A tyrosine stood out from one helix of the target, the flagellar export chaperone FliS from Eubacteriales, and hydrogen-bonded to the backbone of an 81-residue minibinder. All structures and binding effects described here were predicted by computer and are not experimental results.

Target sequence: MINPYSEYKKQSVTTMTPVEVVIKLYSEIERQLAIAISSVEAKDNMKANAAFIKAEDCIDALRESLDMSIPISQELERYYIFFYKEIVKANVSKDCAEVKKIIPLVGELRDAFTQISQMTRAEIEEQDAKNHKKKGAV

Starting binder sequence: SLLEKAIKMLVDIASKVEGDDIDEEGLEEAADDLIALLKEYKDELADDDDDDDDDFAQFADPAALVGYLAALVYHYRRRRR

Predicted starting complex, target first:
Amino acid sequence: MINPYSEYKKQSVTTMTPVEVVIKLYSEIERQLAIAISSVEAKDNMKANAAFIKAEDCIDALRESLDMSIPISQELERYYIFFYKEIVKANVSKDCAEVKKIIPLVGELRDAFTQISQMTRAEIEEQDAKNHKKKGAV
Amino acid sequence: SLLEKAIKMLVDIASKVEGDDIDEEGLEEAADDLIALLKEYKDELADDDDDDDDDFAQFADPAALVGYLAALVYHYRRRRR
């Protein structure tokens, strides 16, 4: 019945932070777009379509995860809408020129979130150890 | 330029986090300053790139800054309260 990290506010658990979820979704978008591009080049339109749709689904999940009370989330949503529109266009036209440019852009976002996630993870665990209550951070 | 100002503010925030001793008032002020600078940067870019002939550049140029600001703001707003 006792939460080992708890006392602070905390029903805290050791789960993935919102940043870590975003990182995974960015990685999956990059992977699916690479598969889609290769599939278009191989003239495998069924496989290309499936990969594009999976990338679109990841973007939908990213948009659902946004906390719109935070001002920067509006700019992130503009990025996600742009990615979504270009992915849909590429799937319809089977022209991957713009999607090839989008992949490194998603990677830049992922790299930035990765750096913060690594720092915040270590910082959170250090804080919990000081508290001696095993408070999980969220 | 505006981008240089944003980079200097990122360096300042990173040094406060690296210092191990997070000053909540100083961090909140820096985060507010970064949010304001980002809004100004976006407005400047949007006015110049309202045409659709280079939409990719509008997103590509500030992407690293936007990602860094977003992740920092998510982290420090949550820790604030």

That tyrosine, target Tyr79, met the binder's third helix, which also ran across the target's Phe82, Phe113 and Ile116. The second helix faced target Pro71 and Glu75, and the first reached target Met119. Each mutant was built on the best design so far, called the parent, and compared with it.

The first mutant was p.Asp20Arg/p.Phe59Val. Binder Asp20 lay in a loop without lasting target contact, while Phe59 rested against the target's Arg78, Tyr79 and Phe82 and hydrogen-bonded to Tyr79 through its backbone. The mutant underperformed in silico and could not be placed reliably. Valine probably covered too little of this aromatic patch, though the loop replacement may have contributed.

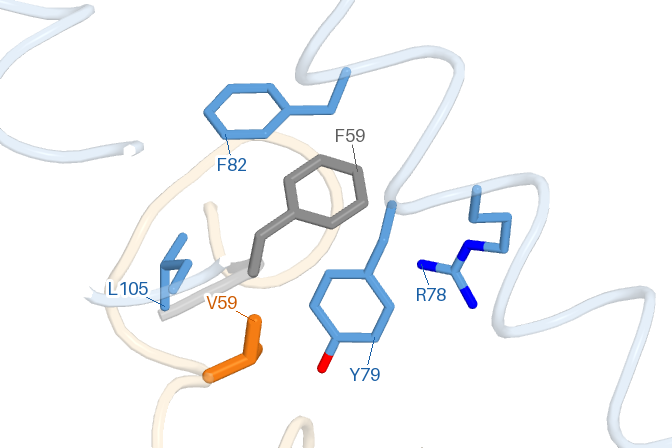
The p.Phe59Val replacement beside target Arg78, Tyr79, Phe82 and Leu105, with the old side chain gray, the new one orange and target residues blue. Only one of the repeated predictions is pictured each time, with dashes for its possible hydrogen bonds; the text goes by what most predictions agree on, which may be fewer bonds.

Next came p.Ala14Lys/p.Ile35Val/p.Lys39Arg/p.Lys42Arg. In the binder, Ala14 and Lys39 had no regular partners, Ile35 touched target Pro71, and Lys42 formed a salt bridge with target Glu75 near the like-charged target Arg78. Predicted affinity increased greatly, and this became the parent. Val35 met the target's Pro71, Ile72 and Glu75, while Arg39 added a second salt bridge to Glu75 and a hydrogen bond to target Gln74. Arg42 kept its bridge and leaned on target Arg78, and Lys14 stayed free. Arginine's broad charged tip plausibly suited this polar edge, but no replacement was tested alone.

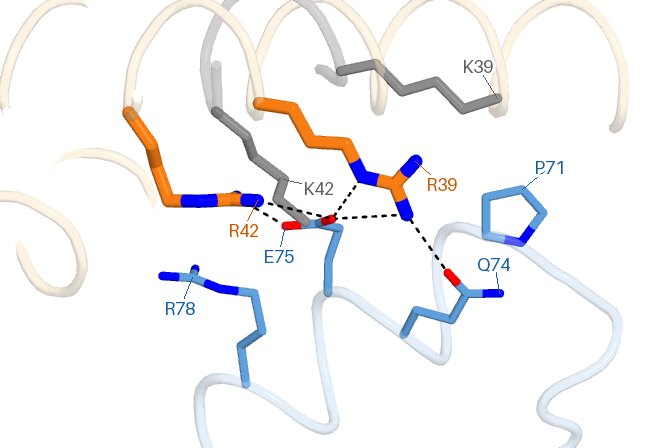
The p.Lys42Arg and p.Lys39Arg replacements with target Pro71, Gln74, Glu75 and Arg78.

In p.Glu18Ile/p.Tyr68Arg, the binder's glutamate had grazed target Met119, and its tyrosine had covered the target's Ala112, Gln115 and Ile116. The pair was predicted to be highly damaging, and no dependable arrangement emerged. Trading a flat ring for a flexible, charged chain over a largely nonpolar surface was a likely cause, although Ile18 could not be excluded.

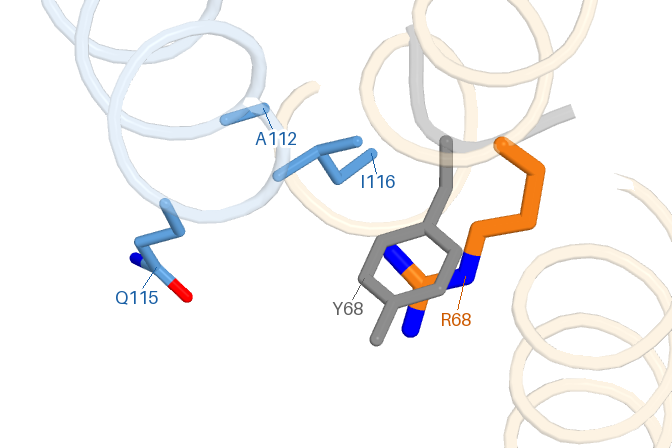
The p.Tyr68Arg replacement facing target Ala112, Gln115 and Ile116.

The mutant p.Phe56Asp/p.Arg79Tyr altered binder Phe56, which lay against the target's Phe82, Lys101 and Leu105, and binder Arg79, which had no stable partner in this parent. It was far inferior by the score. Neither new residue held a target contact. A short carboxylate presumably could not replace the ring's hydrophobic packing.

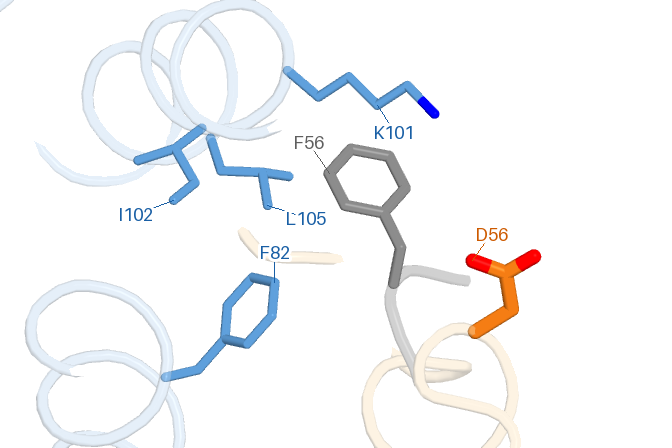
The p.Phe56Asp replacement near target Phe82, Lys101, Ile102 and Leu105.

Four positions changed in p.Val17Leu/p.Ala70Asp/p.Ala71Gly/p.Arg79His. Binder Val17 had brushed target Met119 and Arg79 was unengaged, while both alanines sat against target Phe113, with Ala71 also reaching target Ile116. The combination was expected to hurt severely, and the binder's position became uncertain. Aspartate would put charge against a hydrophobic surface, and glycine would remove a methyl group and loosen the helix, so either might have been responsible.

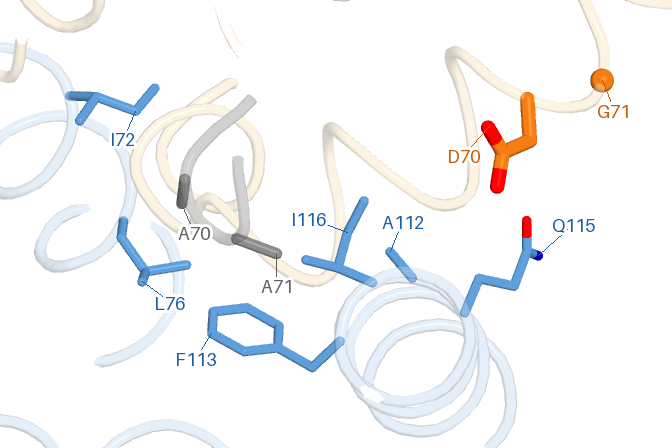
The p.Ala71Gly and p.Ala70Asp replacements, overlaid on the parent's pose, with target Ile72, Leu76, Ala112, Phe113, Gln115 and Ile116.

With p.Tyr74Gln/p.Arg79Tyr, the free binder Arg79 was replaced alongside Tyr74, which had only skimmed the target's Leu66, Asp67, Ile70, Ser73 and Phe113. Predicted affinity decreased sharply, with no trustworthy binding geometry. A polar amide may have been poorly suited to the nonpolar groups nearby, but Tyr79 in the binder had now appeared in two unfavorable mutants and remained a suspect.

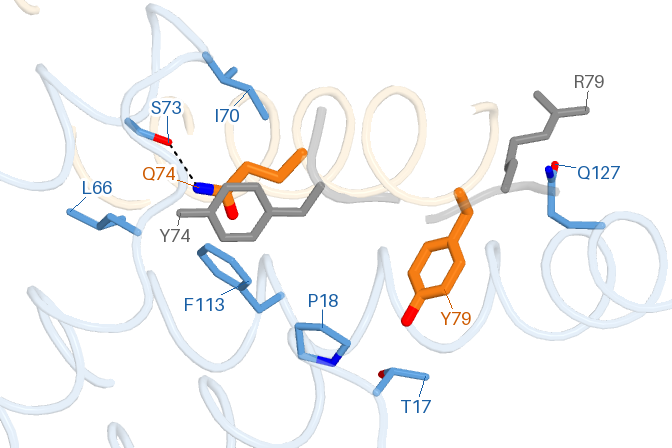
The p.Tyr74Gln and p.Arg79Tyr replacements with target Thr17, Pro18, Leu66, Ile70, Ser73, Phe113 and Gln127.

The replacements p.Phe56Trp/p.Tyr74Phe exchanged one aromatic for another at two binder positions, the first against the target's Phe82, Lys101 and Leu105, the second loosely beside target Ile70 and its neighbors. The mutant underperformed badly in silico and found no convincing placement. Tryptophan may have been too bulky, or phenylalanine may have kept an awkward ring while losing its hydroxyl. Chemical similarity was no guarantee of tolerance.

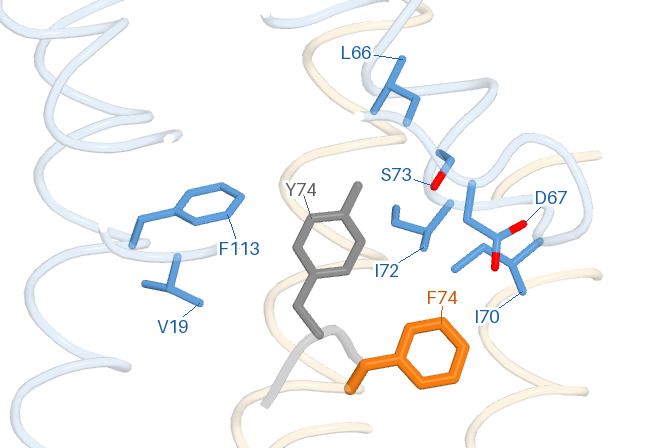
The p.Tyr74Phe replacement, superimposed on the parent's pose, with target Val19, Leu66, Asp67, Ile70, Ile72, Ser73 and Phe113.

In p.Glu18Ile/p.Arg42Lys/p.Ala64Leu, binder Glu18 had been at the fringe of target Met119, Arg42 had bridged to target Glu75 and rested on target Arg78, and Ala64 had lightly met target Glu108 and Ala112. The result was much inferior by the score. Lys42 kept the salt bridge but lost the packing, Leu64 pressed against Ala112, and Ile18 remained marginal. These modest shifts did not readily explain so large a drop.

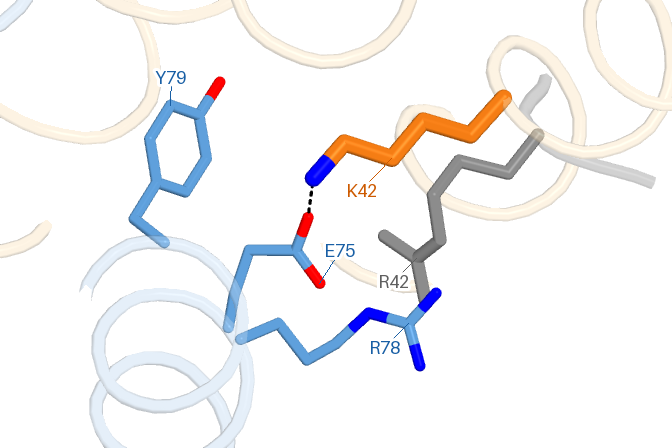
The p.Arg42Lys replacement next to target Glu75, Arg78 and Tyr79.

The mutant p.Val35Ile/p.Leu72Ile changed binder Val35, seated on the target's Pro71, Ile72 and Glu75, and binder Leu72, which touched target Ile116. Predicted affinity decreased. Both isoleucines kept the same partners, but nearby contacts shifted: binder Val66 lost target Leu76, and binder Ala70 gained it. That resembled the starting design, which also had Ile35, suggesting that the extra carbon there altered how the helices settled.

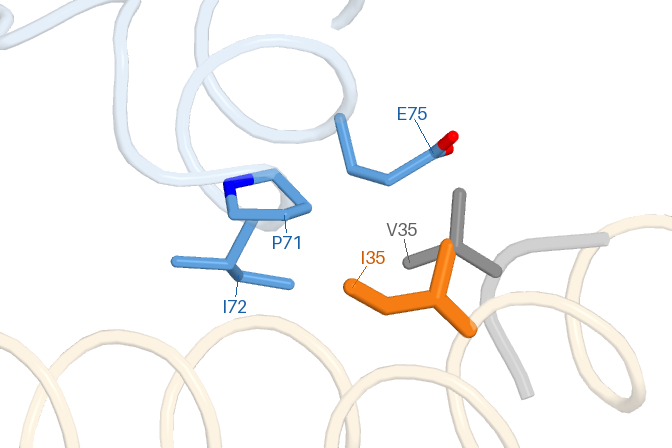
The p.Val35Ile replacement against target Pro71, Ile72 and Glu75.

Then came p.Ala70Leu/p.Arg78Asn, at a binder alanine that touched target Phe113 and a binder arginine that just reached target Thr120. These were predicted to be very damaging, leaving the complex poorly defined. The alanine's space was probably too tight for leucine, though the asparagine's share was unknown.

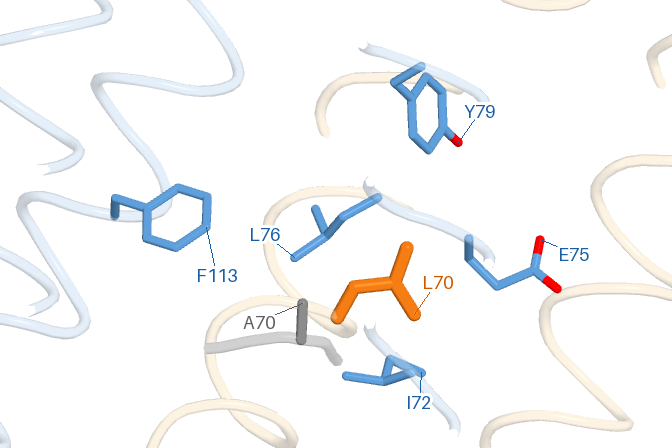
The p.Ala70Leu replacement among target Ile72, Glu75, Leu76, Tyr79 and Phe113.

The set p.Asp32Lys/p.Arg42Ala/p.Phe56Ile/p.Ala70Gly involved four contacting binder residues. Asp32 had touched target Pro71, Arg42 target Glu75 and Arg78, Phe56 the patch around target Phe82, and Ala70 target Phe113. Predicted affinity fell steeply, and the model could not settle on a binding mode. A salt-bridging group, a ring and a methyl had been removed together, so the loss could not be assigned to one.

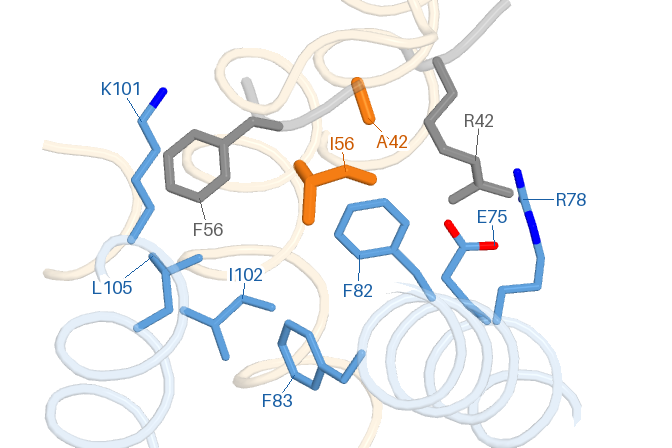
The p.Phe56Ile and p.Arg42Ala replacements with target Glu75, Arg78, Phe82, Phe83, Lys101, Ile102 and Leu105.

In p.Asp20Gly/p.Pro62Leu, the binder's loop aspartate had no target partner, and its third-helix proline had glancing contact with target Tyr79. This mutant outperformed the parent in silico and replaced it. The new residues engaged the target no more than the old, but binder Val66 gained contact with target Glu75, and binder Tyr74 hydrogen-bonded to the backbone of target Asp67. The benefit may have been indirect, since glycine eases turns and removing proline can regularize a helix.

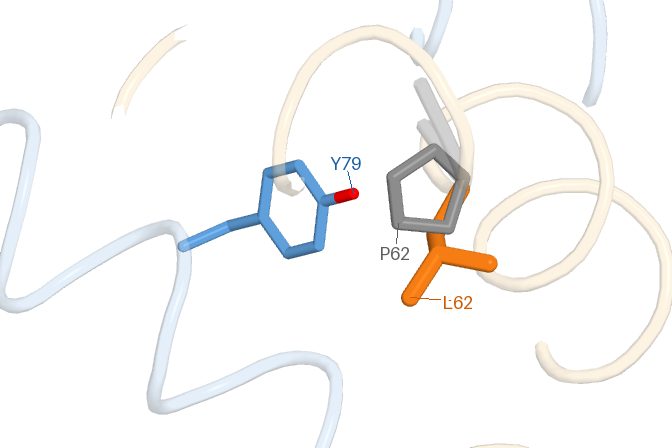
The p.Pro62Leu replacement beside target Tyr79.

The following mutant was p.Leu72Ile/p.Tyr74Met. Binder Leu72 lay against target Ile116, while Tyr74 now touched target Ile70 and hydrogen-bonded to target Ser73 and the Asp67 backbone. The pair was predicted to be advantageous and was carried forward. Ile72 kept the same partner, whereas Met74 gave up the hydrogen bonds and nestled among the target's Pro18, Val19, Val22 and Phe113. Being both flexible and nonpolar, methionine apparently fitted a pocket that polar glutamine and the rigid rings could not use well.

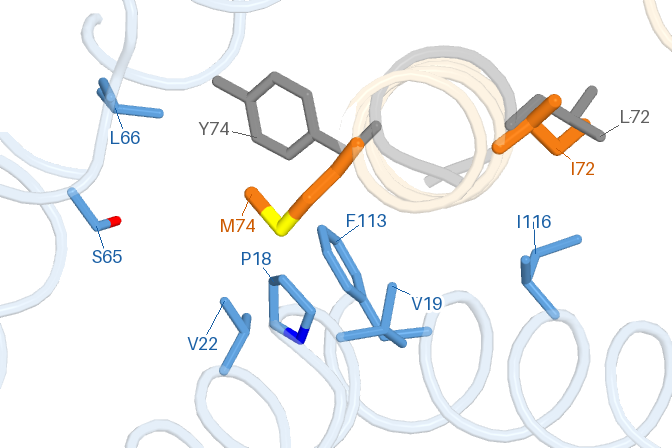
The p.Tyr74Met and p.Leu72Ile replacements with target Pro18, Val19, Val22, Ser65, Leu66, Phe113 and Ile116.

With p.Leu69Phe/p.Arg78Val, the binder residues replaced were a leucine touching target Ile72 and an arginine that now lay along target Thr17 and Pro18. The mutant was markedly inferior by the score. Phe69 retained its partner, but Val78 made no lasting contact, and binder Asp32 slipped off target Pro71. Valine was likely too short to reach, and the larger ring may have nudged the second helix.

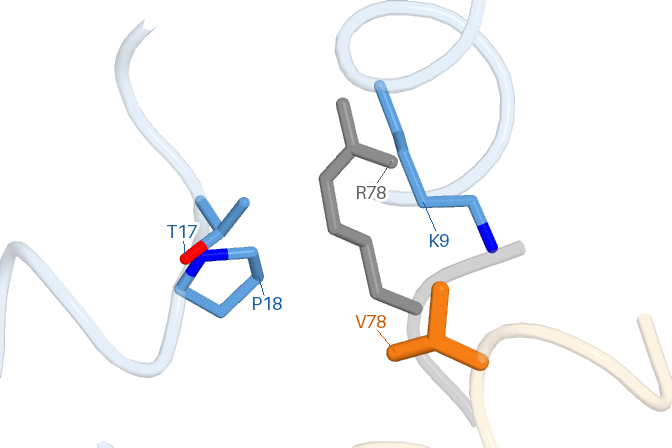
The p.Arg78Val replacement near target Lys9, Thr17 and Pro18.

In p.Asp32Glu/p.Arg39Glu, binder Asp32 had rested on target Pro71, and Arg39 had supplied a hydrogen bond to target Gln74 and a salt bridge to target Glu75. The change was expected to hurt considerably. Glu32 still met Pro71, but Glu39 lost both bonds and put negative charge beside target Glu75. Turning attraction into repulsion was the most plausible explanation.

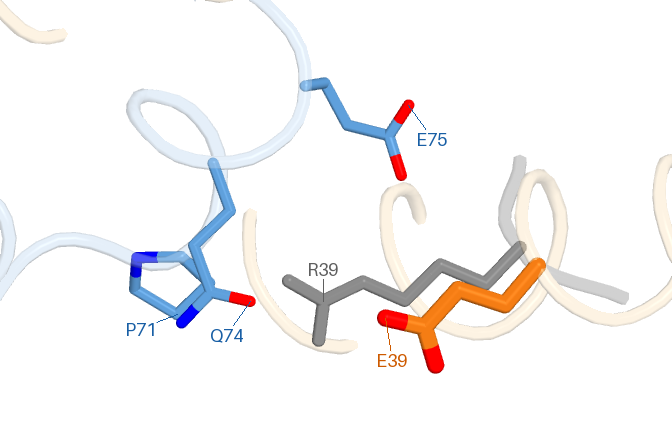
The p.Arg39Glu replacement facing target Pro71, Gln74 and Glu75.

Three replacements made up p.Glu18Phe/p.Ala60Lys/p.His75Glu. Binder Glu18 had leaned on target Met119, Ala60 had bordered target Leu105 and Glu108, and His75 had touched and hydrogen-bonded to target Thr120. Predicted affinity increased, giving a new parent. Phe18 spread across the target's Ile116, Met119 and Glu123, while binder Lys60 stayed peripheral and binder Glu75 preserved the Thr120 contacts. The ring, with more reach than the isoleucine tried earlier, was the likeliest contributor, though it was not isolated.

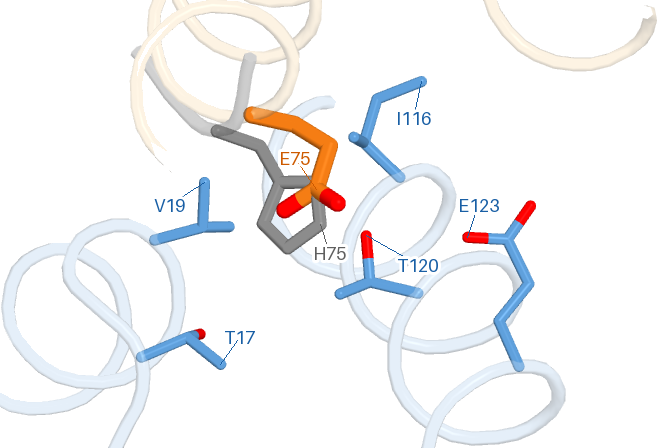
The p.His75Glu replacement with target Thr17, Val19, Ile116, Thr120 and Glu123.

The mutant p.Val17Ile/p.Glu28Gln changed two binder residues that had no persistent target contact. It underperformed in silico. The new side chains made none either, but binder Phe18 lost target Ile116 and binder Ala63 lost target Leu105. A small disturbance of the binder's own packing may have been passed to the interface.

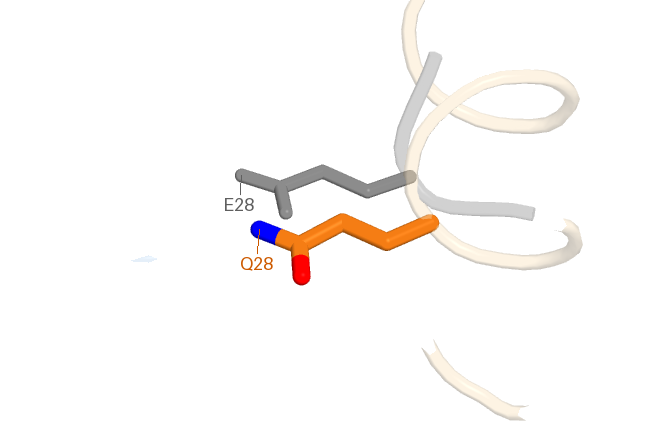
The p.Glu28Gln replacement, with no target residue near enough to be drawn.

In p.Phe56Asp/p.Leu62Gln, binder Phe56 had covered target Lys101 and Leu105, and Leu62 had brushed target Tyr79. Predicted affinity decreased. Gln62 remained marginal, while Asp56 touched target Phe82 but left the ring's former partners and approached the like-charged target Glu98. As with the earlier aspartate here, lost hydrophobic coverage was a reasonable explanation, now perhaps joined by repulsion.

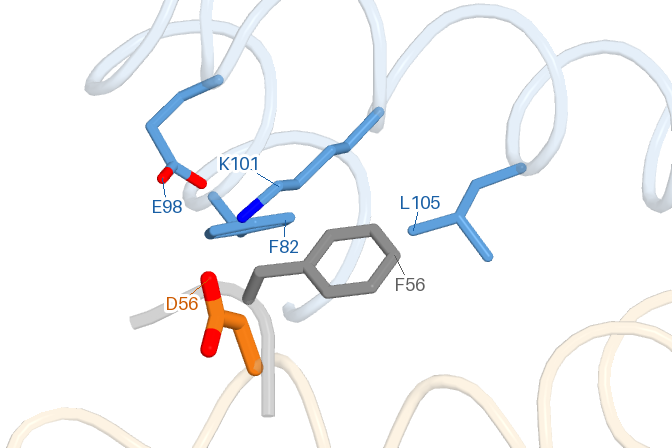
The p.Phe56Asp replacement with target Phe82, Glu98, Lys101 and Leu105.

The replacements p.Asp21Glu/p.Asp43Glu/p.Ile72Leu affected two binder aspartates without target partners and the binder isoleucine lying against target Ile116. They were predicted to be tolerated, with essentially no change, and the parent was retained. The glutamates stayed free, and Leu72 still met Ile116. This suggested that either isomer served at position 72 and that Met74 had driven the earlier gain.

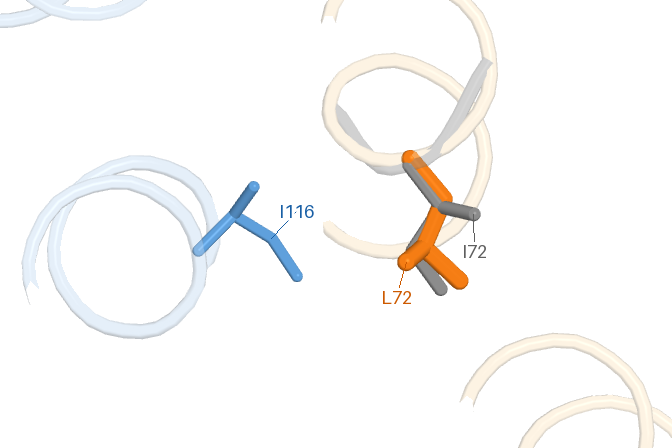
The p.Ile72Leu replacement against target Ile116.

The best design overall was the parent formed by p.Glu18Phe/p.Ala60Lys/p.His75Glu. It also carried p.Ala14Lys/p.Ile35Val/p.Lys39Arg/p.Lys42Arg, p.Asp20Gly/p.Pro62Leu and p.Leu72Ile/p.Tyr74Met. It was far superior to the starting design by the score, and its interface was modelled with confidence.

Final binder sequence: SLLEKAIKMLVDIKSKVFGGDIDEEGLEEAADDLVALLREYRDELADDDDDDDDDFAQFKDLAALVGYLAAIVMEYRRRRR

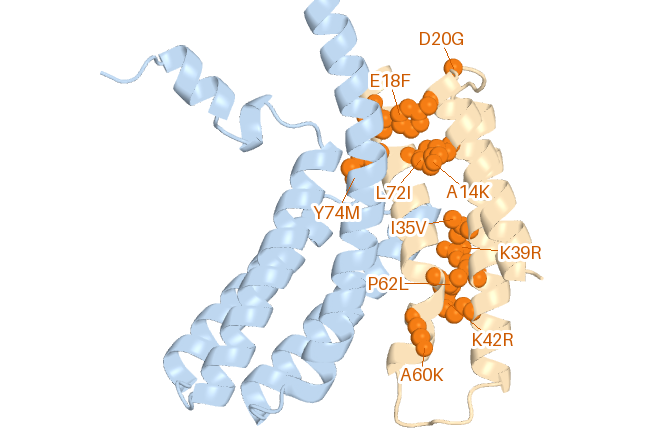
The final complex, with the target pale blue, the binder pale orange and side chains that differ from the start shown as orange spheres.

The predictions favored a third helix with closely fitted, mostly nonpolar side chains. That meant phenylalanines at binder positions 56 and 59 for the stretch around target Tyr79, Phe82 and Leu105, Tyr68 over target Ala112 and Gln115, and small alanines at 70 and 71 against target Phe113. Binder position 72 accepted leucine or isoleucine, while 74 did best with methionine reaching toward target Pro18, Val19 and Val22. Around this core, the favored designs had binder Val35 by target Pro71, arginines at 39 and 42 facing target Glu75, a long Arg78 along target Thr17 and Pro18, and Phe18 over target Ile116 and Met119.

With the caution that replacements were always tested in groups, the predictions argued against negative charge at binder positions 39, 56 and 70, against resizing the alanines beside target Phe113, and against giving up the rings at 56, 59 and 68. They favored keeping nonpolar surfaces covered, with positive charge placed where the target's Glu75 could pair with it.